Interviewer: What is the target, and how does the starting design sit on it?

Designer: The target is a winged helix-turn-helix transcriptional regulator from Rhodobacterales, possibly just one domain of it. The binder is a 117-residue nanobody, numbered sequentially rather than by an antibody scheme. Every structure and outcome here is a model's prediction, plausible but not measured.

Interviewer: The target sequence is MPKHENDENIARALKSLCHPRRIIIMRLLSETKGSELAFRQLQLATGLKNNTLLHHLREMERGWLLTRQRKGPETYYKLSADSLLHSMDLIHEIMNARFHSSQAA

The starting nanobody is EVQLVESGGGLVQTGGSLRLSCTASGSISSFDSMGWYRQVPGTQYELVAGILNDGSTHYEDSVKGRFTISRDNAKNTLYLQMNSLKPEDTGMYYCAGLAIEGSKMSWGQGTQVTVSS

Here is the predicted structure of the unmutated complex.
């Protein structure tokens, strides 16, 4: 039986990454030890205005790509890849139902 | 650890100019991003201008067209040229650098800019 819950979760994860700036944020986080950056570090790294950066971070949180934690006066954002990676696996399974690839590993 | 030291602040009249300098104890090319923050009295820190490794620059709307950020890797120095200064530009200006790999943000001690009317 197909699971409709998986389809919505896949779509939510993809929607949260559906912006070039969010791909940049994800890349920045993945490049750092601990996969975590403070808001000001993200601000300096992206050059985005406060409200624009907050908007993208909220959209990524909505898709479970980030968790946040306040540490003193600063808020930190940590990449949480489990849901996205699971969604990518599910997408790959959908595609394999039609197109088996000899490159599959 | 790379230390940052600002200079060039001071008192200037409305319409005047200042050039801030930020000299690093190590190579500034070790930073993925650098920028200038300011704390205007009664407000939180705001990013005034930033420069990325690829040379692209970003400015707060209120300073766009008046301020210019630049970097001289040979001199290990970050600059902020501030033209057409206004009283609302008054504040403590901080140089900052970010090394993404280590999640390390280096800050200078700050330099005071005061613009009299």
């Amino acid at each position: 039986m197909p699971k409709h819950e998986n389809d919505e979760n896949i779509a939510r994860a993809l929607k949260s990454l559906c912006h070039p700036r969010r791909i940049i944020i994800m890349r920045l986080l993945s490049e750092t030890k601990g996969s975590e950056l403070a808001f000001r570090q993200l601000q300096l790294a992206t050059g985005l205005k406060n409200n624009t950066l907050l908007h993208h971070l909220r959209e990524m949180e909505r898709g479970w790509l980030l968790t946040r934690q306040r540490k003193g006066p600063e808020t930190y954002y940590k990449l949480s890849a489990d849901s996205l990676l699971h969604s990518m696996d599910l997408i790959h399974e959908i595609m394999n139902a039609r197109f088996h690839s000899s490159q599959a590993a | 650890e790379v230390q940052l030291v600002e200079s060039g602040g001071g008192l200037v009249q409305t319409g005047g100019s200042l050039r801030l300098s930020c000299t690093a104890s190590g190579s500034i090319s070790s930073f993925d991003s650098m920028g200038w923050y300011r704390q205007v009295p009664g407000t939180q820190y705001e990013l005034v201008a930033g420069i990325l490794n690829d040379g692209s620059t970003h400015y707060e709307d209120s300073v766009k067209g008046r301020f210019t950020i630049s970097r001289d890797n040979a001199k290990n120095t970050l600059y902020l040229q501030m033209n057409s200064l206004k009283p609302e530009d008054t504040g403590m200006y901080y140089c900052a650098g970010l090394a993404i790999e280590g999640s390390k943000m280096s800050w200078g001690q700050g330099t005071q800019v005061t613009v009299s009317s």

Where do they meet?

Designer: Mainly along the target helix from Arg40 to Ala45. The binder's framework residues Tyr37, Tyr45 and Leu47 meet target Arg40 and Gln43, while Ser33 in CDR1 and His58 in CDR2 rest against target Leu44 and Gly47. CDR3 covers part of that helix and hydrogen-bonds to the target's Thr32 and Lys33 loop. Binder Asp61 forms a salt bridge with target Lys49.

Interviewer: I'm curious whether changing the binder with S33V leaves the target bound more firmly.

Designer: Yes, more firmly, the model predicts. In CDR1, serine touches only target Leu44, whereas valine reaches Ala45 too. A small hydrophobic side chain probably suits that nonpolar patch better than a hydroxyl does. This becomes the working design.

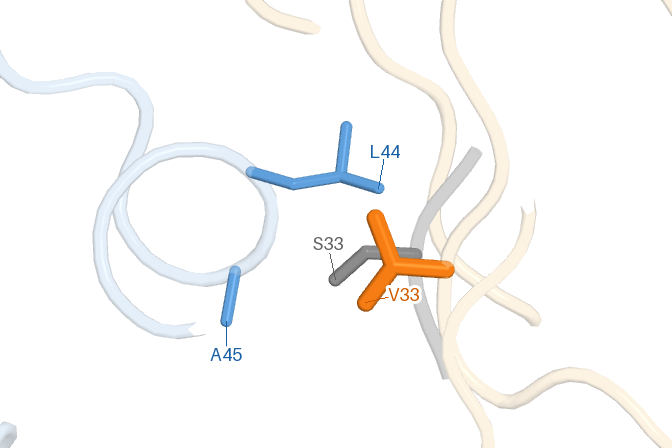
S33V beside target Leu44 and Ala45, with the old side chain gray, the new one orange and target residues blue. Throughout, dashed lines are the polar contacts of just the one model drawn; the discussion ignores those that don't recur across predictions.

Interviewer: What's the verdict on G35M?

Designer: Very unfavourable, with much weaker predicted binding. Gly35 in CDR1 just grazes target Leu44, and with methionine the model cannot place the binder reliably. The glycine may leave room that the leucine needs.

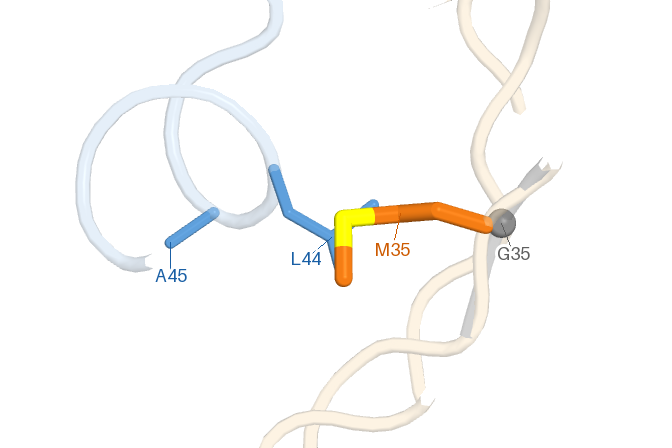
G35M laid onto the earlier design's pose, near target Leu44 and Ala45.

Interviewer: Is the variant with L98V, E101K and K104L a stronger binder?

Designer: Yes, it's predicted to be stronger. All three lie in CDR3. Val98 keeps the contact with target Gln41 and adds Leu44. Lys101 retains the backbone pairing with target Lys33 but loses the bond to Thr32. Leu104 hydrogen-bonds through its backbone to target Gln41, which the lysine hardly reached. Credit can't be divided among them, and all three join the working design.

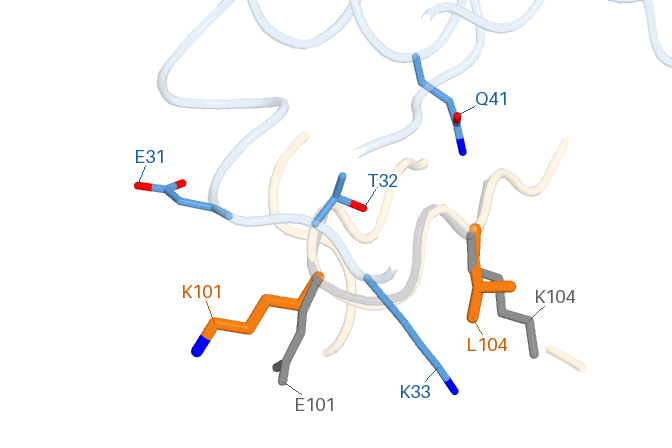
E101K and K104L with target Glu31, Thr32, Lys33 and Gln41.

Interviewer: If V33Y and M105D were made, would binding suffer?

Designer: Yes, predicted binding would suffer badly. Tyr33 meets target Leu44 and Ala45 as valine does. In CDR3, Asp105 gains a hydrogen bond to target Gln41 but gives up methionine's contact with Arg40, and binder Tyr37 loses hold of target Gln43. Either the bulky ring or the new charge could be responsible.

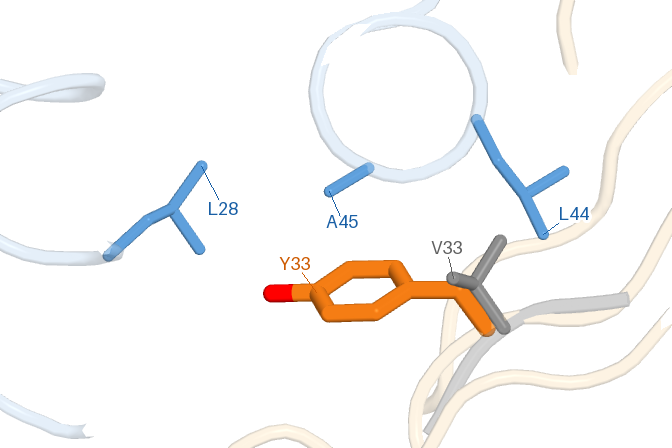
V33Y with target Leu28, Leu44 and Ala45.

Interviewer: Do G50F and K101Y hold the target more firmly than the working design does?

Designer: No, far less firmly in the prediction, and no dependable pose emerges. Gly50 in CDR2 lightly brushes target Leu44, so a ring there might crowd it. Lys101 binds through its backbone, which tyrosine could in principle do too, but this step can't separate the changes.

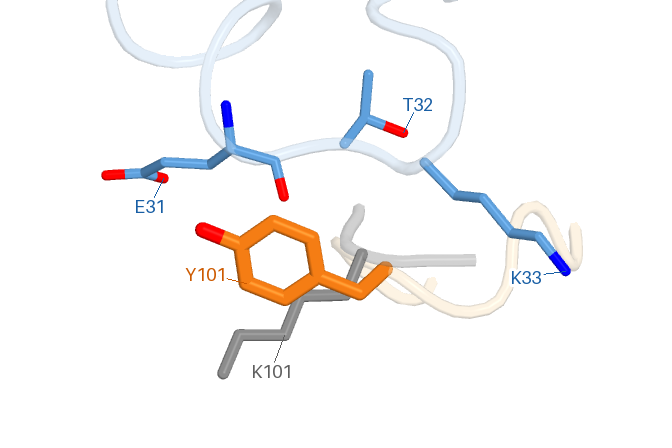
K101Y laid onto the earlier design's pose, near target Glu31, Thr32 and Lys33.

Interviewer: How do G50Q and I100T fare?

Designer: Very unfavourably, with much weaker modelled binding and no settled placement. Glutamine again adds bulk near target Leu44. Ile100 in CDR3 bonds through its backbone to target Thr32 and leans on Leu37, which the smaller, more polar threonine may cover poorly. Either could do the harm.

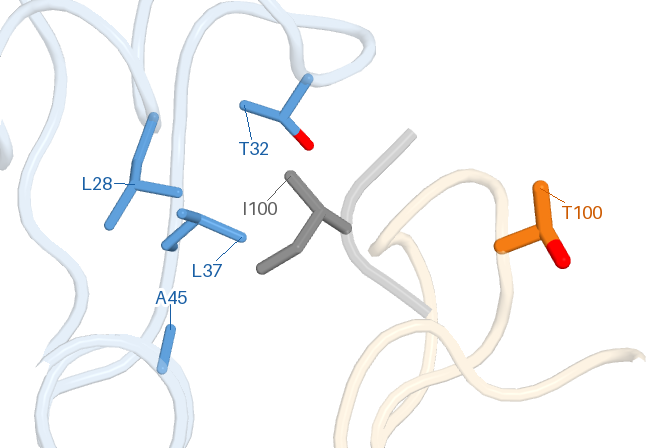
I100T laid onto the earlier design's pose, among target Leu28, Thr32, Leu37 and Ala45.

Interviewer: Does combining V33S with G35N make a stronger binder?

Designer: No, a far weaker one is predicted, with its position uncertain. Serine undoes the earlier gain at target Leu44 and Ala45. Since the starting design docks with that serine, I suspect asparagine contributes by filling the gap at Gly35.

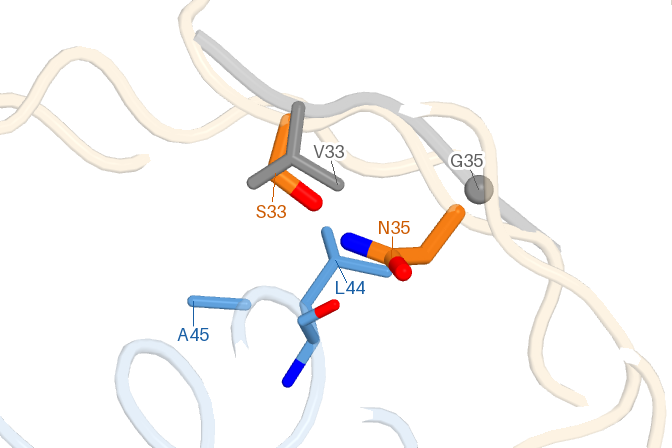
V33S and G35N laid onto the earlier design's pose, near target Leu44 and Ala45.

Interviewer: Would binding suffer with V98Q, K101G and L104I?

Designer: Yes, severely, according to the model, which finds no trustworthy complex. Glutamine replaces the hydrophobic valine against target Gln41 and Leu44. Glycine may loosen the backbone that pairs with target Lys33, and branched isoleucine may disturb the backbone bond to Gln41. None is tested alone.

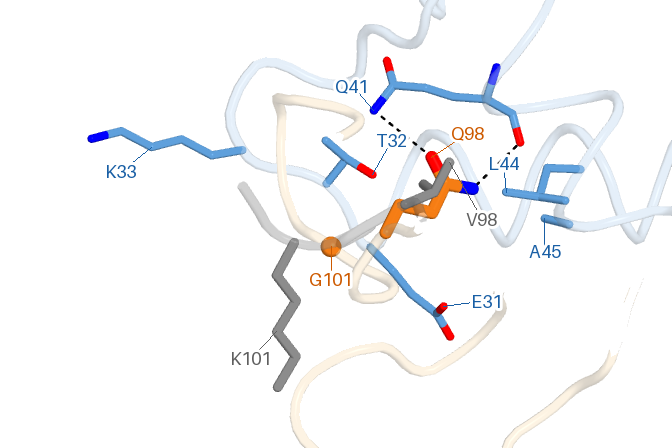
V98Q and K101G with target Thr32, Lys33, Gln41, Leu44 and Ala45.

Interviewer: Does G50F by itself give a firmer grip on the target?

Designer: No, the predicted grip is far weaker, again without a reliable pose. So this change is enough to do the damage without K101Y. As with Gly35, the slight contact with target Leu44 probably conceals a need for empty space.

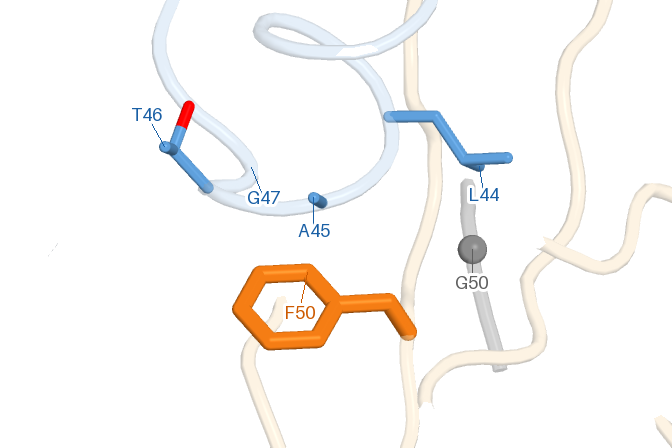
G50F with target Leu44, Ala45, Thr46 and Gly47.

Interviewer: What's the verdict on S103D?

Designer: Unfavourable, with weaker predicted binding. Ser103 in CDR3 hydrogen-bonds to target Gln41 and to the backbone of Glu36. Aspartate keeps a bond to Gln41 but loses the one to Glu36, and brings its negative charge close to that glutamate. Repulsion is the likely cost.

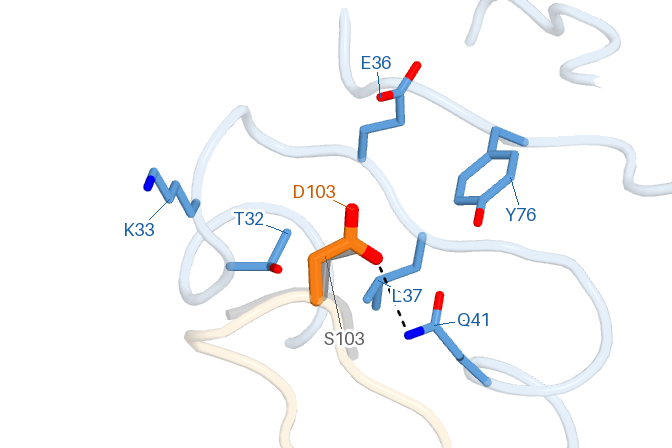
S103D with target Thr32, Lys33, Glu36, Leu37 and Gln41.

Interviewer: Is the S30I variant a stronger binder?

Designer: No, it's predicted to bind about as well. Neither serine nor isoleucine at this CDR1 position keeps a lasting contact with the target, so the extra hydrophobic surface seems to go unused. The working design keeps serine.

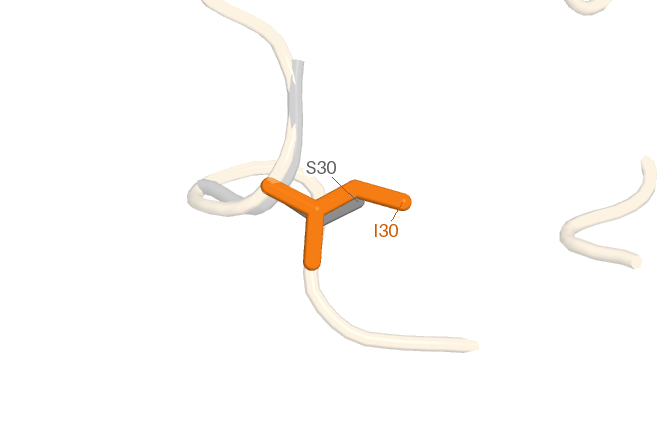
S30I, with no target residue close enough to be drawn.

Interviewer: If V33F, H58S and S103Y were made, would binding suffer?

Designer: Yes, a large loss is predicted, and the docking becomes uncertain. Rings replace small side chains at 33, facing target Leu44, and at 103, facing target Glu36 and Gln41. Serine also removes the histidine ring that lies against target Leu44 and Gly47. Any of these might unsettle the fit.

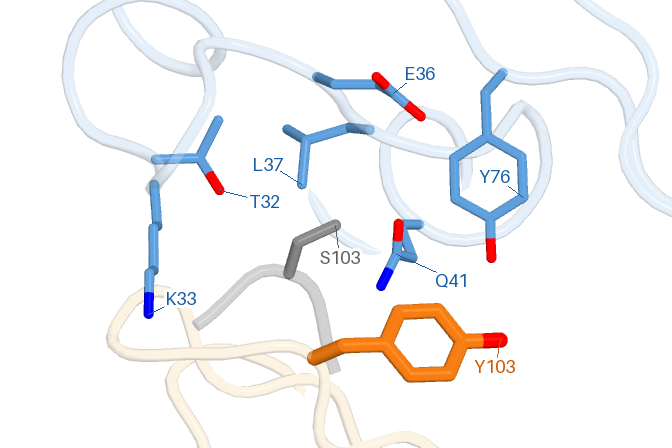
S103Y laid onto the earlier design's pose, near target Thr32, Glu36, Leu37 and Gln41.

Interviewer: I'm curious whether V33F alone binds the target more firmly than the working design.

Designer: No, much less firmly, by prediction. Valine's fit against target Leu44 and Ala45 gives way to no clear pose at all. Phenylalanine is hydrophobic too, so size or shape is the probable trouble. It could account for the previous step's loss unaided.

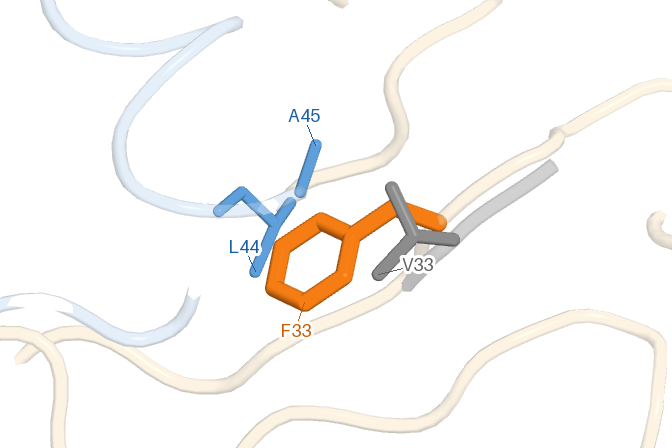
V33F laid onto the earlier design's pose, beside target Leu44 and Ala45.

Interviewer: What do you make of G35P?

Designer: It's very unfavourable: computed binding falls sharply and the binder finds no definite seat. Proline adds bulk near target Leu44, as methionine and asparagine do, and may also distort the binder's own backbone.

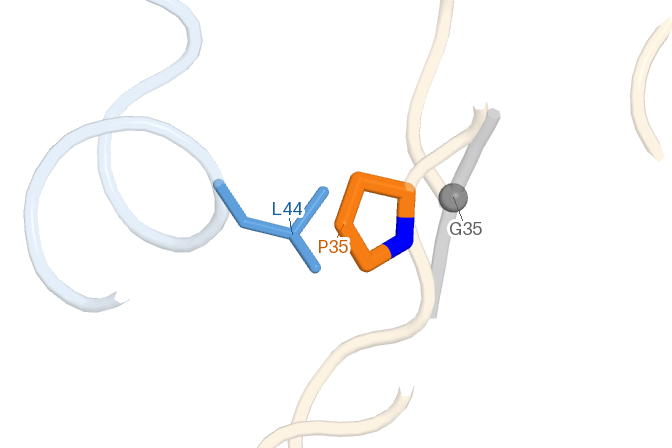
G35P laid onto the earlier design's pose, near target Leu44.

Interviewer: Is a variant with S29L, V33S and V98F stronger?

Designer: No, it's predicted to be far weaker, with no convincing arrangement. Ser29 in CDR1 has no regular target contact to lose. The other changes remove both valines that meet target Leu44, one for a polar group and one for a large ring. They are the likelier causes, though that's unproven.

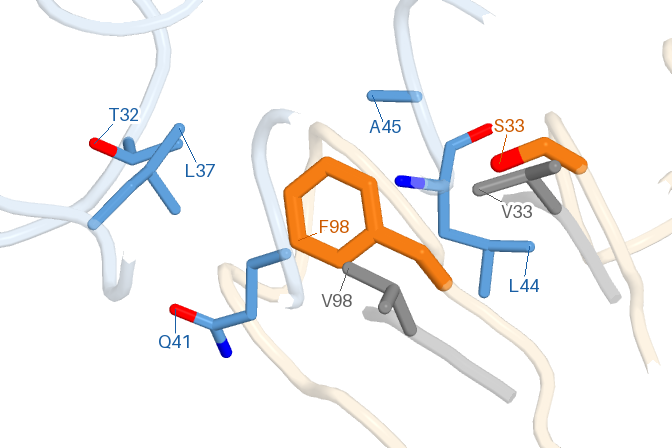
V98F and V33S with target Thr32, Leu37, Gln41, Leu44 and Ala45.

Interviewer: Would V33T with I100L hurt binding?

Designer: Yes, modelled binding would suffer. Thr33 still meets target Leu44 and Ala45, and Leu100 still meets target Thr32 and Leu37, so these contacts don't explain the drop. Threonine's polarity or leucine's different branching may matter.

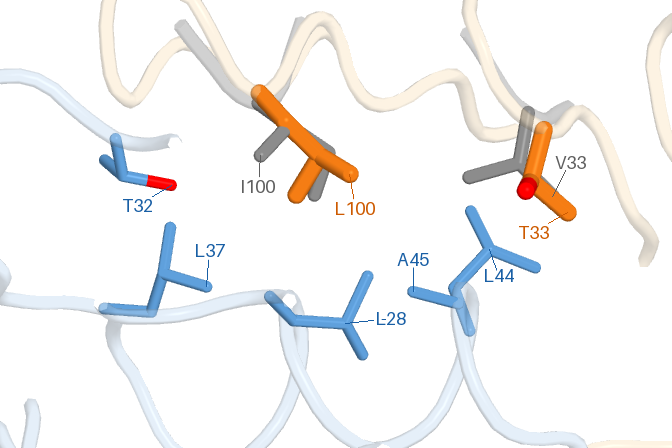
I100L and V33T with target Leu28, Thr32, Leu37, Leu44 and Ala45.

Interviewer: Does V33M leave the target more firmly bound?

Designer: No, far less firmly in the model, which can't settle on a pose. Methionine is nonpolar and flexible, but longer than valine. Together with phenylalanine, it suggests there is room for only a compact side chain against target Leu44 and Ala45.

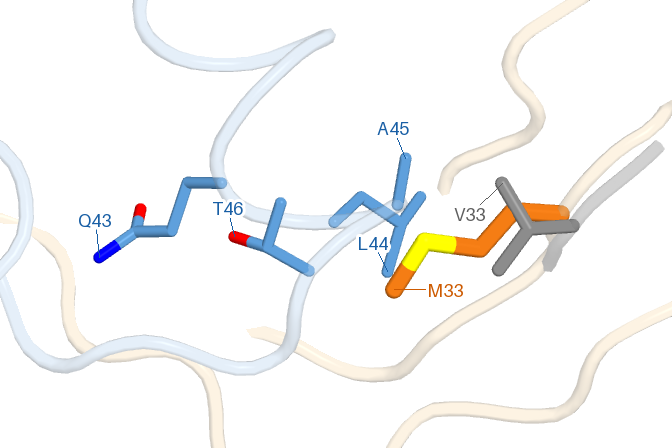
V33M laid onto the earlier design's pose, near target Gln43, Leu44, Ala45 and Thr46.

Interviewer: What's the verdict on H58F with S103A?

Designer: Favourable: predicted binding improves. Phe58 stays against target Gly47 but gives up histidine's contact and hydrogen bond with Leu44. Ala103 loses serine's side-chain bonds, while its backbone bonds to target Gln41 and now Thr32. Binder Val98 and Ile100 gain contact with target Ala45, and Met105 with Leu44. Closer hydrophobic packing may outweigh the lost bonds, though neither change can claim the credit alone. Both enter the working design.

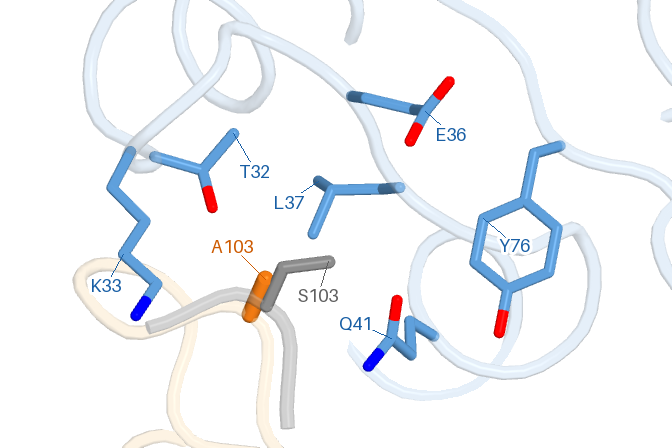
S103A with target Thr32, Lys33, Glu36, Leu37 and Gln41.

Interviewer: Is the F58M variant a stronger binder?

Designer: No, it's predicted to be much weaker, and its placement is unreliable. Phe58 lies against target Gly47, where the absence of a side chain exposes the backbone. A flat ring, whether histidine or phenylalanine, probably covers that surface better than a flexible chain.

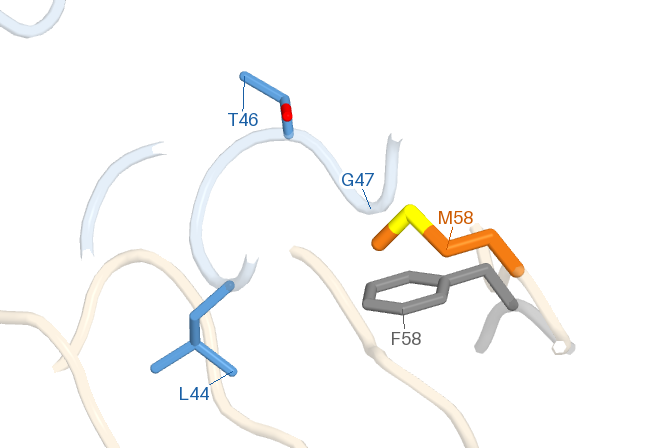
F58M with target Leu44, Thr46 and Gly47.

Interviewer: Which design comes out best overall?

Designer: The one carrying S33V, H58F, L98V, E101K, S103A and K104L. It is predicted to bind far better than the start, and the model is confident of its interface.

Its sequence is EVQLVESGGGLVQTGGSLRLSCTASGSISSFDVMGWYRQVPGTQYELVAGILNDGSTFYEDSVKGRFTISRDNAKNTLYLQMNSLKPEDTGMYYCAGVAIKGALMSWGQGTQVTVSS

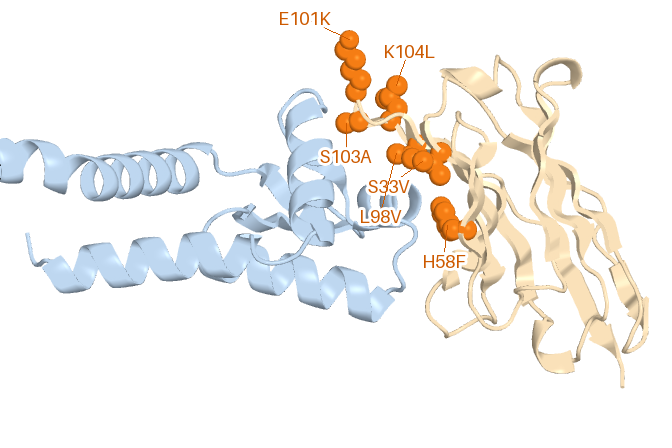
The whole final complex, with the target pale blue, the binder pale orange and side chains that differ from the start as orange spheres.

Interviewer: So what does this target want from a binder?

Designer: The predictions favour a close, largely hydrophobic fit around target Leu44 and Ala45. On the binder, that means compact valines at 33 and 98, with glycines at 35 and 50 apparently leaving room. Ile100 reaches target Leu28, Leu37 and Ala45, Met105 lies along target Arg40, Gln41 and Leu44, and an aromatic ring at 58 covers target Gly47.

Polar contacts surround that core. The binder's backbone at 100, 101 and 103 bonds to target Thr32, Lys33 and Gln41, with a small, uncharged side chain preferred at 103. In the framework, Tyr37 bonds to target Gln43, Gln44 and Tyr45 to target Asn50, and Asp61 to target Lys49, though no step tests those positions.

The predictions argue against long or bulky side chains at 33, filling either glycine position, a flexible chain in place of the ring at 58, and negative charge at 103 beside target Glu36.